Shaping a nanobody against a HemY homolog

The target is a homolog of the E. coli HemY protein from Enterobacteriaceae, and the sequence used may be a single domain of it.

Target sequence: MGDRPLLWSTLGQSLMKHGEWQEATLAFRAALKQRPDAYDYAWLADALDRLHQPEEAATMRRDGLMLTLQNNNPPQ

Starting nanobody: QVQLVESGGGLVQVGGSLRLSCVVSGSISDNNFMGWYRQAPGKRREMVADINVFGGPIYAGSVKGRFTISRDNAKKTSYLQMNNVKPEDTGVYYCRLLISDPYWGQGTQVTVSS

Modelled complex:
Amino acid sequence: MGDRPLLWSTLGQSLMKHGEWQEATLAFRAALKQRPDAYDYAWLADALDRLHQPEEAATMRRDGLMLTLQNNNPPQ
Amino acid sequence: QVQLVESGGGLVQVGGSLRLSCVVSGSISDNNFMGWYRQAPGKRREMVADINVFGGPIYAGSVKGRFTISRDNAKKTSYLQMNNVKPEDTGVYYCRLLISDPYWGQGTQVTVSS
């Protein structure tokens, strides 16, 4: 691990565990600003749903899904 | 090494029910998303349902109220209970485990017949 994004992601996950949805979005966005990551997109989308922002949550889920489909061009 | 094994697919009549299972083998971290995605021929793979380790399920609008995702963390298993199935539910259903890296199962066919 040598990258600051994992620190932000870990903070976001802890905030989610304690129901701090708004602060969690800030942490996950900080991680995602440094690099795209499907795991952080999935967490961010869940936080946005709990904040009643379903359109942005759907966008984050779509972006995250696309990253998971790029690996080795899975057969379809 | 992490592997996902789906089971429970097959032929089901309109209005019927089917239960899919996905068992994860190998060592995995506690914070993960287990989910079900589906793909009809010529279409993009789409989310059906996803759930994190805290039990927060998310559903596609087209299945909400009819499908239920659940997980058994001790068995490293996710389940998709499909009730009141419709012809548009036909497709290959893939389980996905998302940790830092994504893992996909091989897929199981669900065919809804009238």

The site is mostly helical. It includes the target's aromatic Y39 and W43, the nonpolar A38, A42, L65 and L69, the polar Q13 and T68, and the charged K17, D46, D49, R50 and R61. Numbering runs sequentially along each chain rather than following an antibody scheme. Every structure and outcome here comes from computation, and no binding was measured. Each step mutates the current lead, meaning the best design so far, and is compared with it.

The first step is I58D in CDR2, where the isoleucine rests against target R61. The predicted effect is strongly negative, and the starting design remains the lead. The variant has no reliable placement on the target. An aspartate might seem a natural partner for arginine, but it gives up nonpolar surface and brings negative charge near the target's D46 and D49, either of which could be costly.

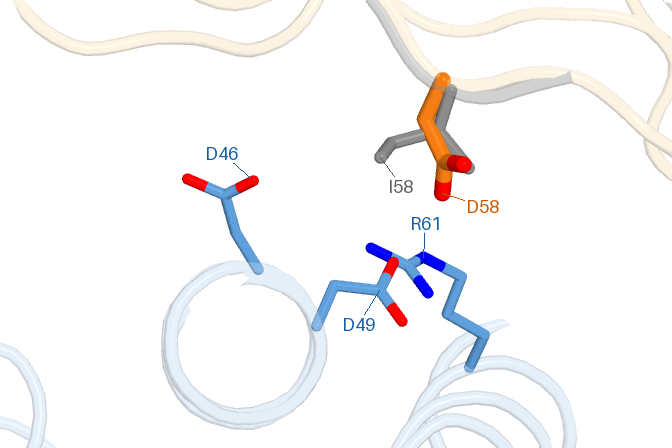
I58D laid onto the earlier pose near target D46, D49 and R61, with the old side chain gray, the new one orange and the target's residues blue. Each close-up shows one of several predicted models, with close polar atoms joined by dashes; a bond that most other predictions lack is treated as absent in the text.

Next comes V53P, at a CDR2 valine with no consistent contact. Predicted binding is improved, and this becomes the current lead. The proline lies against target W43, which binder N31 no longer leans on. N31 gains another hydrogen bond to target Y39, and binder M47 reaches target R61. Proline rings sit well on aromatic faces, and this one may also stiffen the loop.

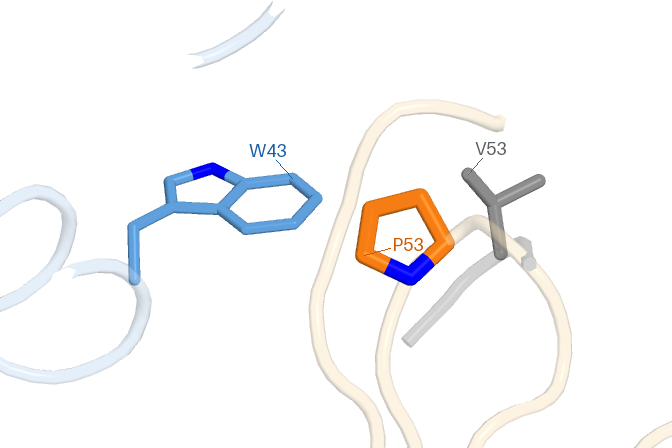
V53P beside target W43.

The third step is N32F/F33L/P102R. In CDR1, N32 only grazes target Y39, while F33 nestles among Y39, A42 and W43. In CDR3, P102 lies against target T68. The variant scores far below the current lead, with no dependable pose. Losing the ring of F33 is a plausible cause, but the three mutations cannot be separated.

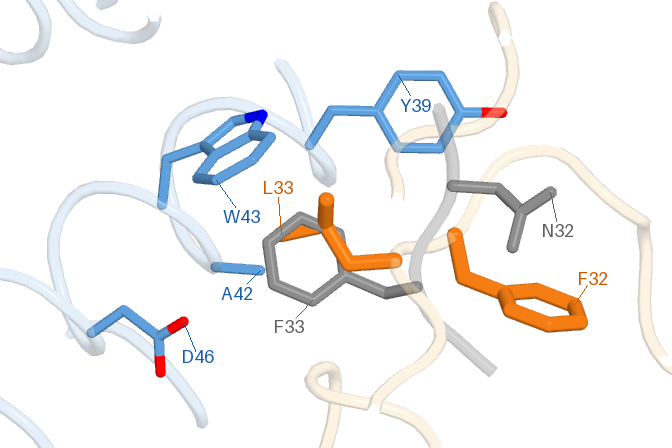
F33L and N32F with target Y39, A42, W43 and D46.

L98R/I99L/P102L stays within CDR3, where L98 covers target A38 and Y39, I99 brushes Y39, and P102 meets T68. Predicted binding is much weaker, and no convincing complex emerges. A charged arginine seems ill suited to the nonpolar patch under L98, though the other mutations may contribute.

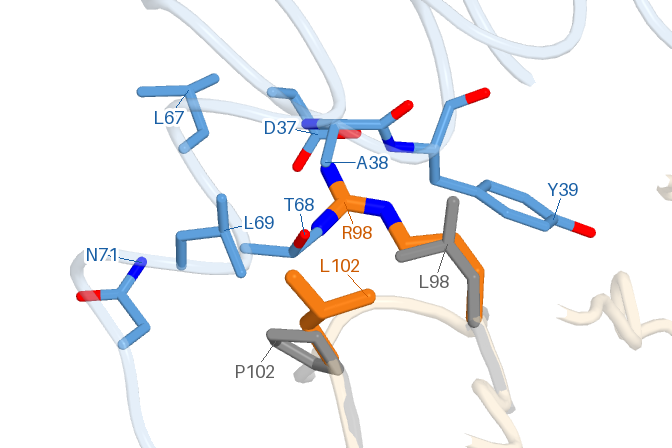
L98R and P102L laid onto the earlier pose, near target A38, Y39 and T68.

L98G alone removes the side chain that covers target A38 and Y39. This is computed to be highly unfavorable. The glycine keeps only a marginal contact with Y39, and the nanobody shifts. Binder N32 now hydrogen bonds to Y39, but N31 loses its bonds to target Q13 and Y39. The leucine probably both fills space and holds the nanobody where CDR1 can make those bonds.

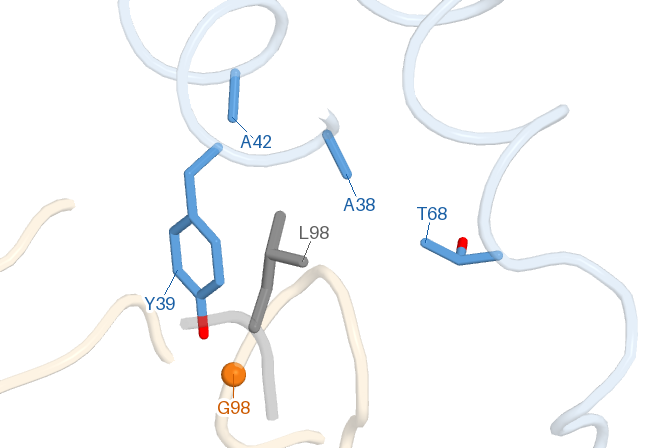
L98G with target A38, Y39, A42 and T68.

The sixth step, F33Y/F54L/R96T, involves all three loops. F33 sits among target Y39, A42 and W43, F54 lies against M16, K17 and W43, and R96 just reaches L65 and T68. Predicted binding is sharply reduced, and the position of the nanobody becomes uncertain. A hydroxyl may crowd the F33 site, or leucine may cover W43 less well than a ring, but neither is tested alone.

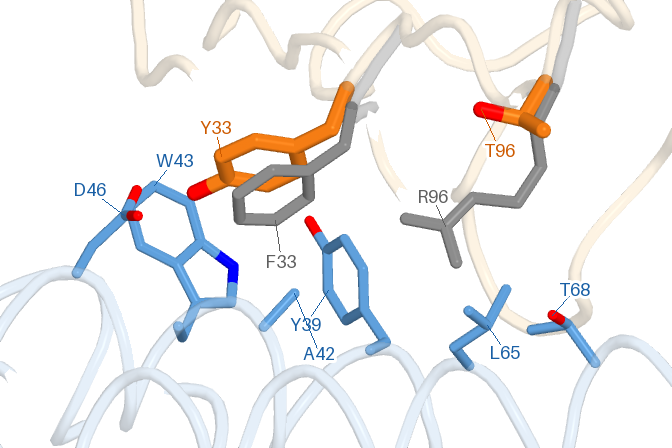
F33Y and R96T laid onto the earlier pose, near target Y39, W43, L65 and T68.

N31I/N52T/P102S replaces the asparagine that hydrogen bonds to target Q13 and Y39, the asparagine that bonds to D46, and the proline against T68. It scores far below the current lead. In a shifted pose, I31 merely rests on Y39, T52 drifts toward target R61 and L65, S102 has no lasting contact, and binder F33 leaves W43. The lost hydrogen bonds likely helped set the nanobody's orientation.

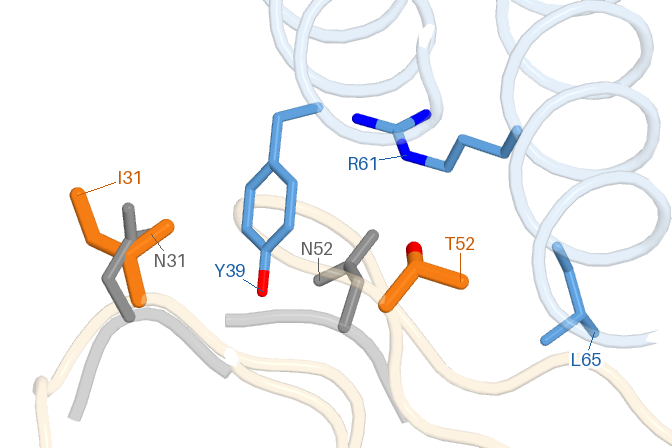
N31I and N52T with target Y39, R61 and L65, the old binder laid onto the new pose.

P102S now comes on its own, again replacing the proline against target T68. Predicted binding is stronger, and the variant becomes the current lead, with V53P retained. The serine keeps the T68 contact and adds a hydrogen bond. The pose shifts too: the backbone of binder G56 bonds to target R50, and I58 moves from target R61 to D49 and R50. There are apparent costs, as binder D50 approaches the like-charged target D46 and L98 leaves Y39. A small residue seems to suit position 102, which suggests that the previous step's loss arose from the asparagine mutations.

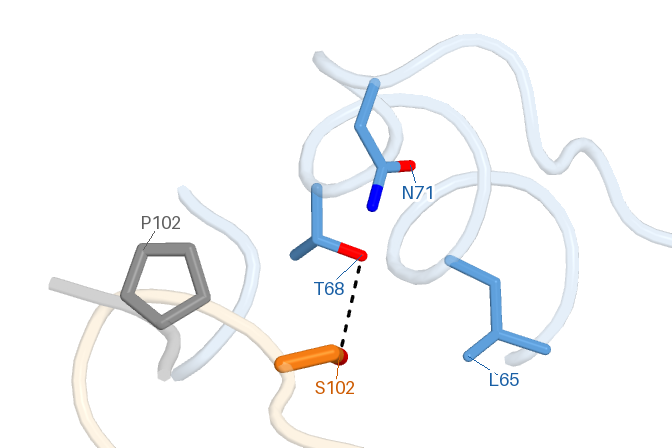
P102S with target L65, T68 and N71.

In N32F/N52Y/I58N, the outgoing N32 lightly contacts target Y39, N52 touches W43 and hydrogen bonds to D46, and I58 lies along D49 and R50. The predicted effect is strongly negative, and no credible pose is found. Tyrosine may be too large to reproduce the bond to D46, although any of the three could be responsible.

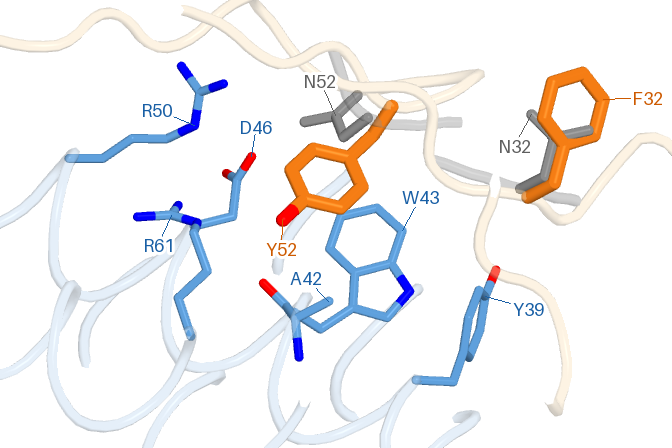
N52Y and N32F laid onto the earlier pose, near target Y39, W43 and D46.

I58Y puts an aromatic ring in place of the isoleucine beside target D49 and R50. Predicted binding is greatly reduced. The tyrosine settles against target R61, and the nanobody moves. Binder R96 gains a hydrogen bond to target T68, but G56 loses its bond to R50 and F54 leaves Q13. The ring seems incompatible with this lead's particular pose, which need not mean that it can never fit here.

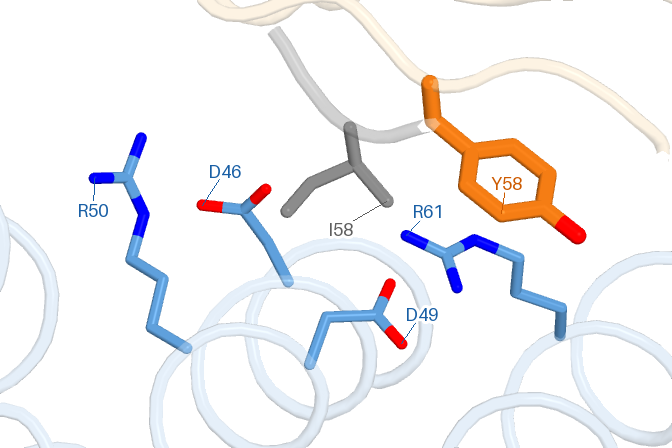
I58Y with target D46, D49, R50 and R61.

The eleventh step is P53S/F54L/R96L. P53 rests on target W43, F54 spans Q13, M16, K17 and W43, and R96 meets L65. The combination is computed to be very unfavorable and gives no trustworthy complex. Two neighboring rings leave W43 together, which could explain the loss, though the R96 mutation cannot be excluded.

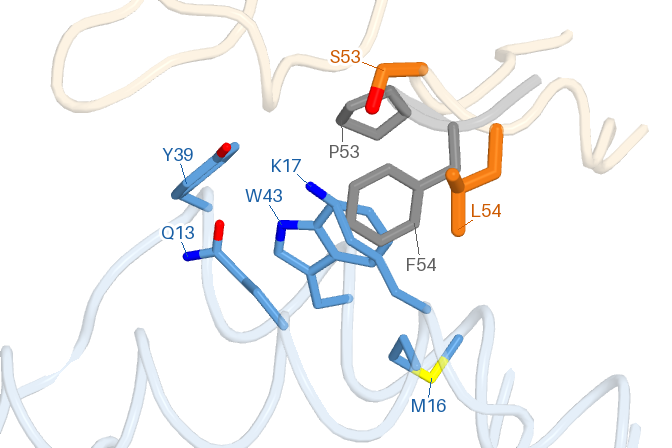
F54L and P53S with target Q13, M16, K17, Y39 and W43.

I58K places a positive charge where the isoleucine lies along target D49 and R50. This scores far below the current lead, and the nanobody finds no clear seat. Lysine could in principle pair with D49, but the target's R50 and R61 are also close. Since aspartate fared badly too, this mixed-charge surface appears to prefer an uncharged side chain.

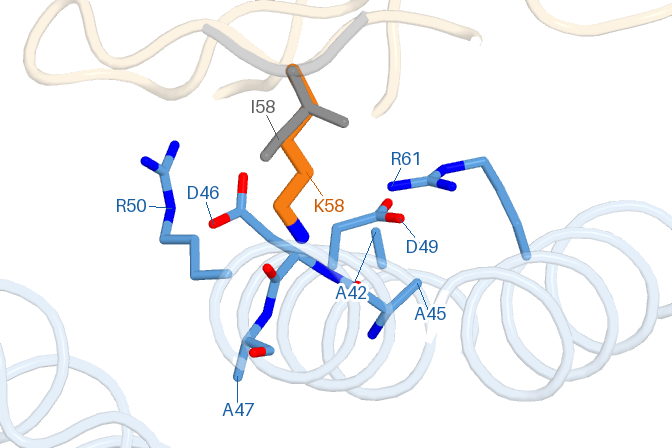
I58K laid onto the earlier pose, near target D46, D49, R50 and R61.

F33S swaps the ring among target Y39, A42 and W43 for a small polar group. Predicted binding is far weaker, with no well-defined pose. As a single mutation, this shows directly how much the modelled complex depends on F33, probably because serine leaves a hydrophobic hollow empty.

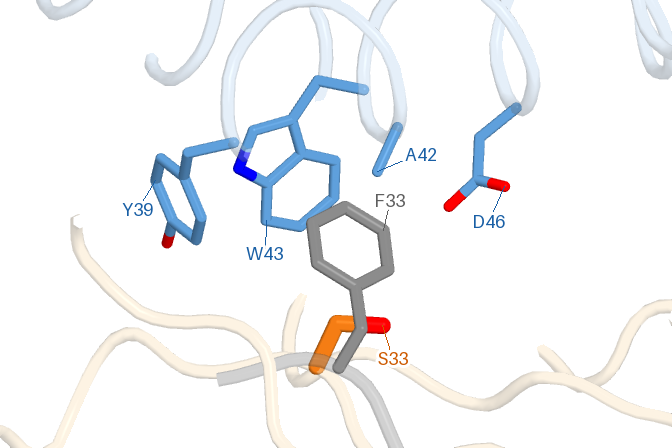
F33S with target Y39, A42, W43 and D46.

G56D/S100G/S102A alters the glycine whose backbone bonds to target R50, a serine that skims A38 and T68, and the serine hydrogen bonded to T68. The predicted effect is positive, and all three mutations pass into the current lead. D56 forms a salt bridge with R50, G100 lightly brushes target D37 and Y39, and A102 stays against T68 without a hydrogen bond. Binder I58 returns to target R61, L98 regains Y39, and binder D50 no longer crowds target D46. The salt bridge is an attractive explanation, but its share is not isolated. The serine hydroxyl at 102 is evidently dispensable in this setting.

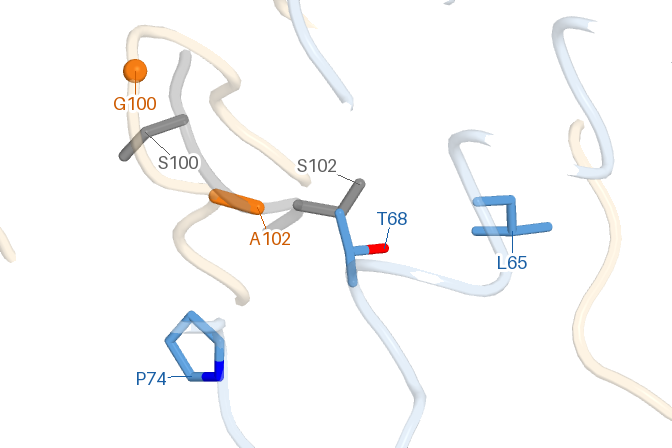
S102A and S100G with target L65, T68 and P74.

P53S/G100T/D101N changes the proline on target W43, the glycine near D37 and Y39, and an aspartate with no regular contact. Predicted binding is reduced, so the lead is kept. S53 hardly reaches W43, T100 only grazes D37, and N101 remains out of contact. Binder N52 gains a contact with W43, but N31 loses the extra bond to Y39 that arrived with V53P. This fits a role for the proline, although the CDR3 mutations may also matter.

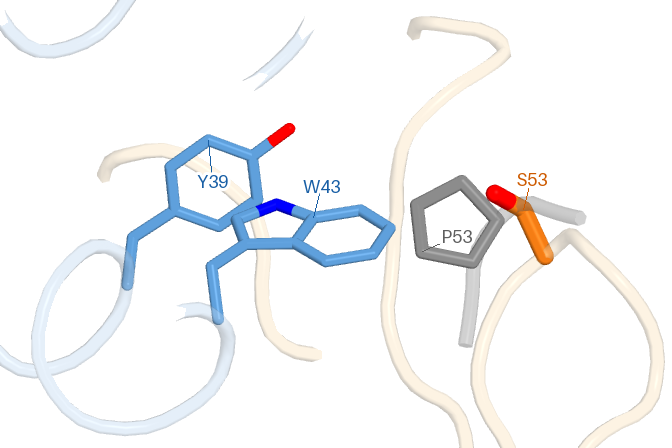
P53S with target Y39 and W43.

I58Y is tried again, this time with the isoleucine resting against target R61. Predicted binding is essentially unchanged, and the lead keeps its isoleucine. The tyrosine takes over the R61 contact, binder N52 picks up target W43, and binder W104 loses some contact with T68. Unlike in step ten, position 58 already faces R61, so the ring can probably be accommodated without moving the nanobody.

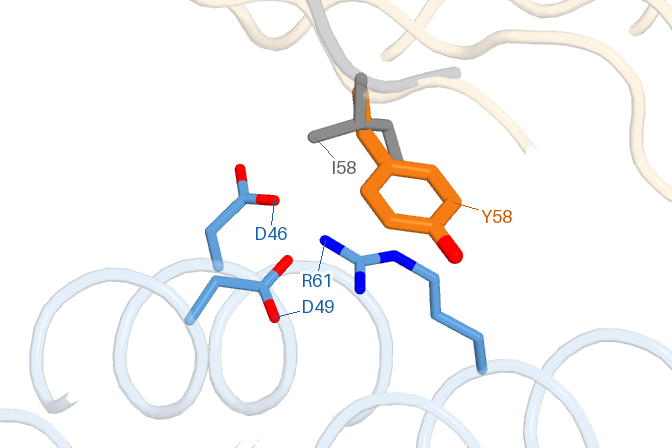
I58Y with target D46, D49 and R61.

The best design overall is the one from step fourteen, carrying V53P/G56D/S100G/P102A relative to the start. It scores far above the starting nanobody, and its interface is predicted with confidence.

Final nanobody: QVQLVESGGGLVQVGGSLRLSCVVSGSISDNNFMGWYRQAPGKRREMVADINPFGDPIYAGSVKGRFTISRDNAKKTSYLQMNNVKPEDTGVYYCRLLIGDAYWGQGTQVTVSS

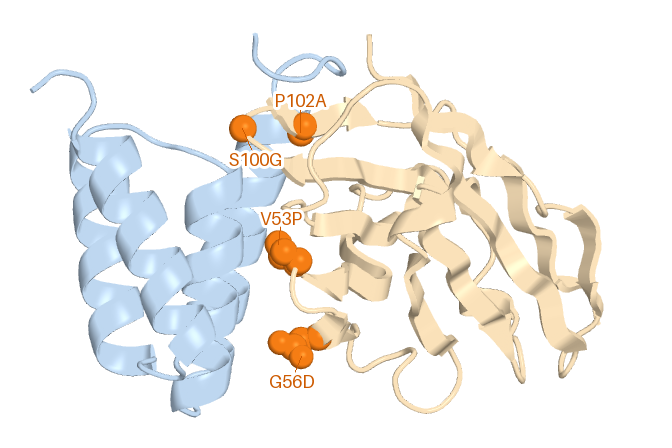
The whole final complex, with the target pale blue, the binder pale orange and the side chains that differ from the start as orange spheres.

The predictions favor a binder that covers the nonpolar surface around target Y39 and W43. That means phenylalanine at 33, leucine at 98 and proline at 53, each supported by a single mutation, and probably phenylalanine at 54, which was only changed in combinations. Around this core, they favor keeping N31 for hydrogen bonds to target Q13 and Y39, N52 for target D46, and an aspartate at 56 facing target R50, though this evidence also comes from combined mutations. A small residue at 102 suits target T68. The binder's framework residues Y37, R45 and W104 cover the target's L65 to L69 stretch and were never varied.

Position 58 is best left uncharged and fairly nonpolar, with isoleucine the safer choice and tyrosine tolerated only in some backgrounds. The predictions argue against stripping the side chains at 33 or 98, trading away the hydrogen-bonding asparagines, or adding a charge simply because an opposite one lies nearby.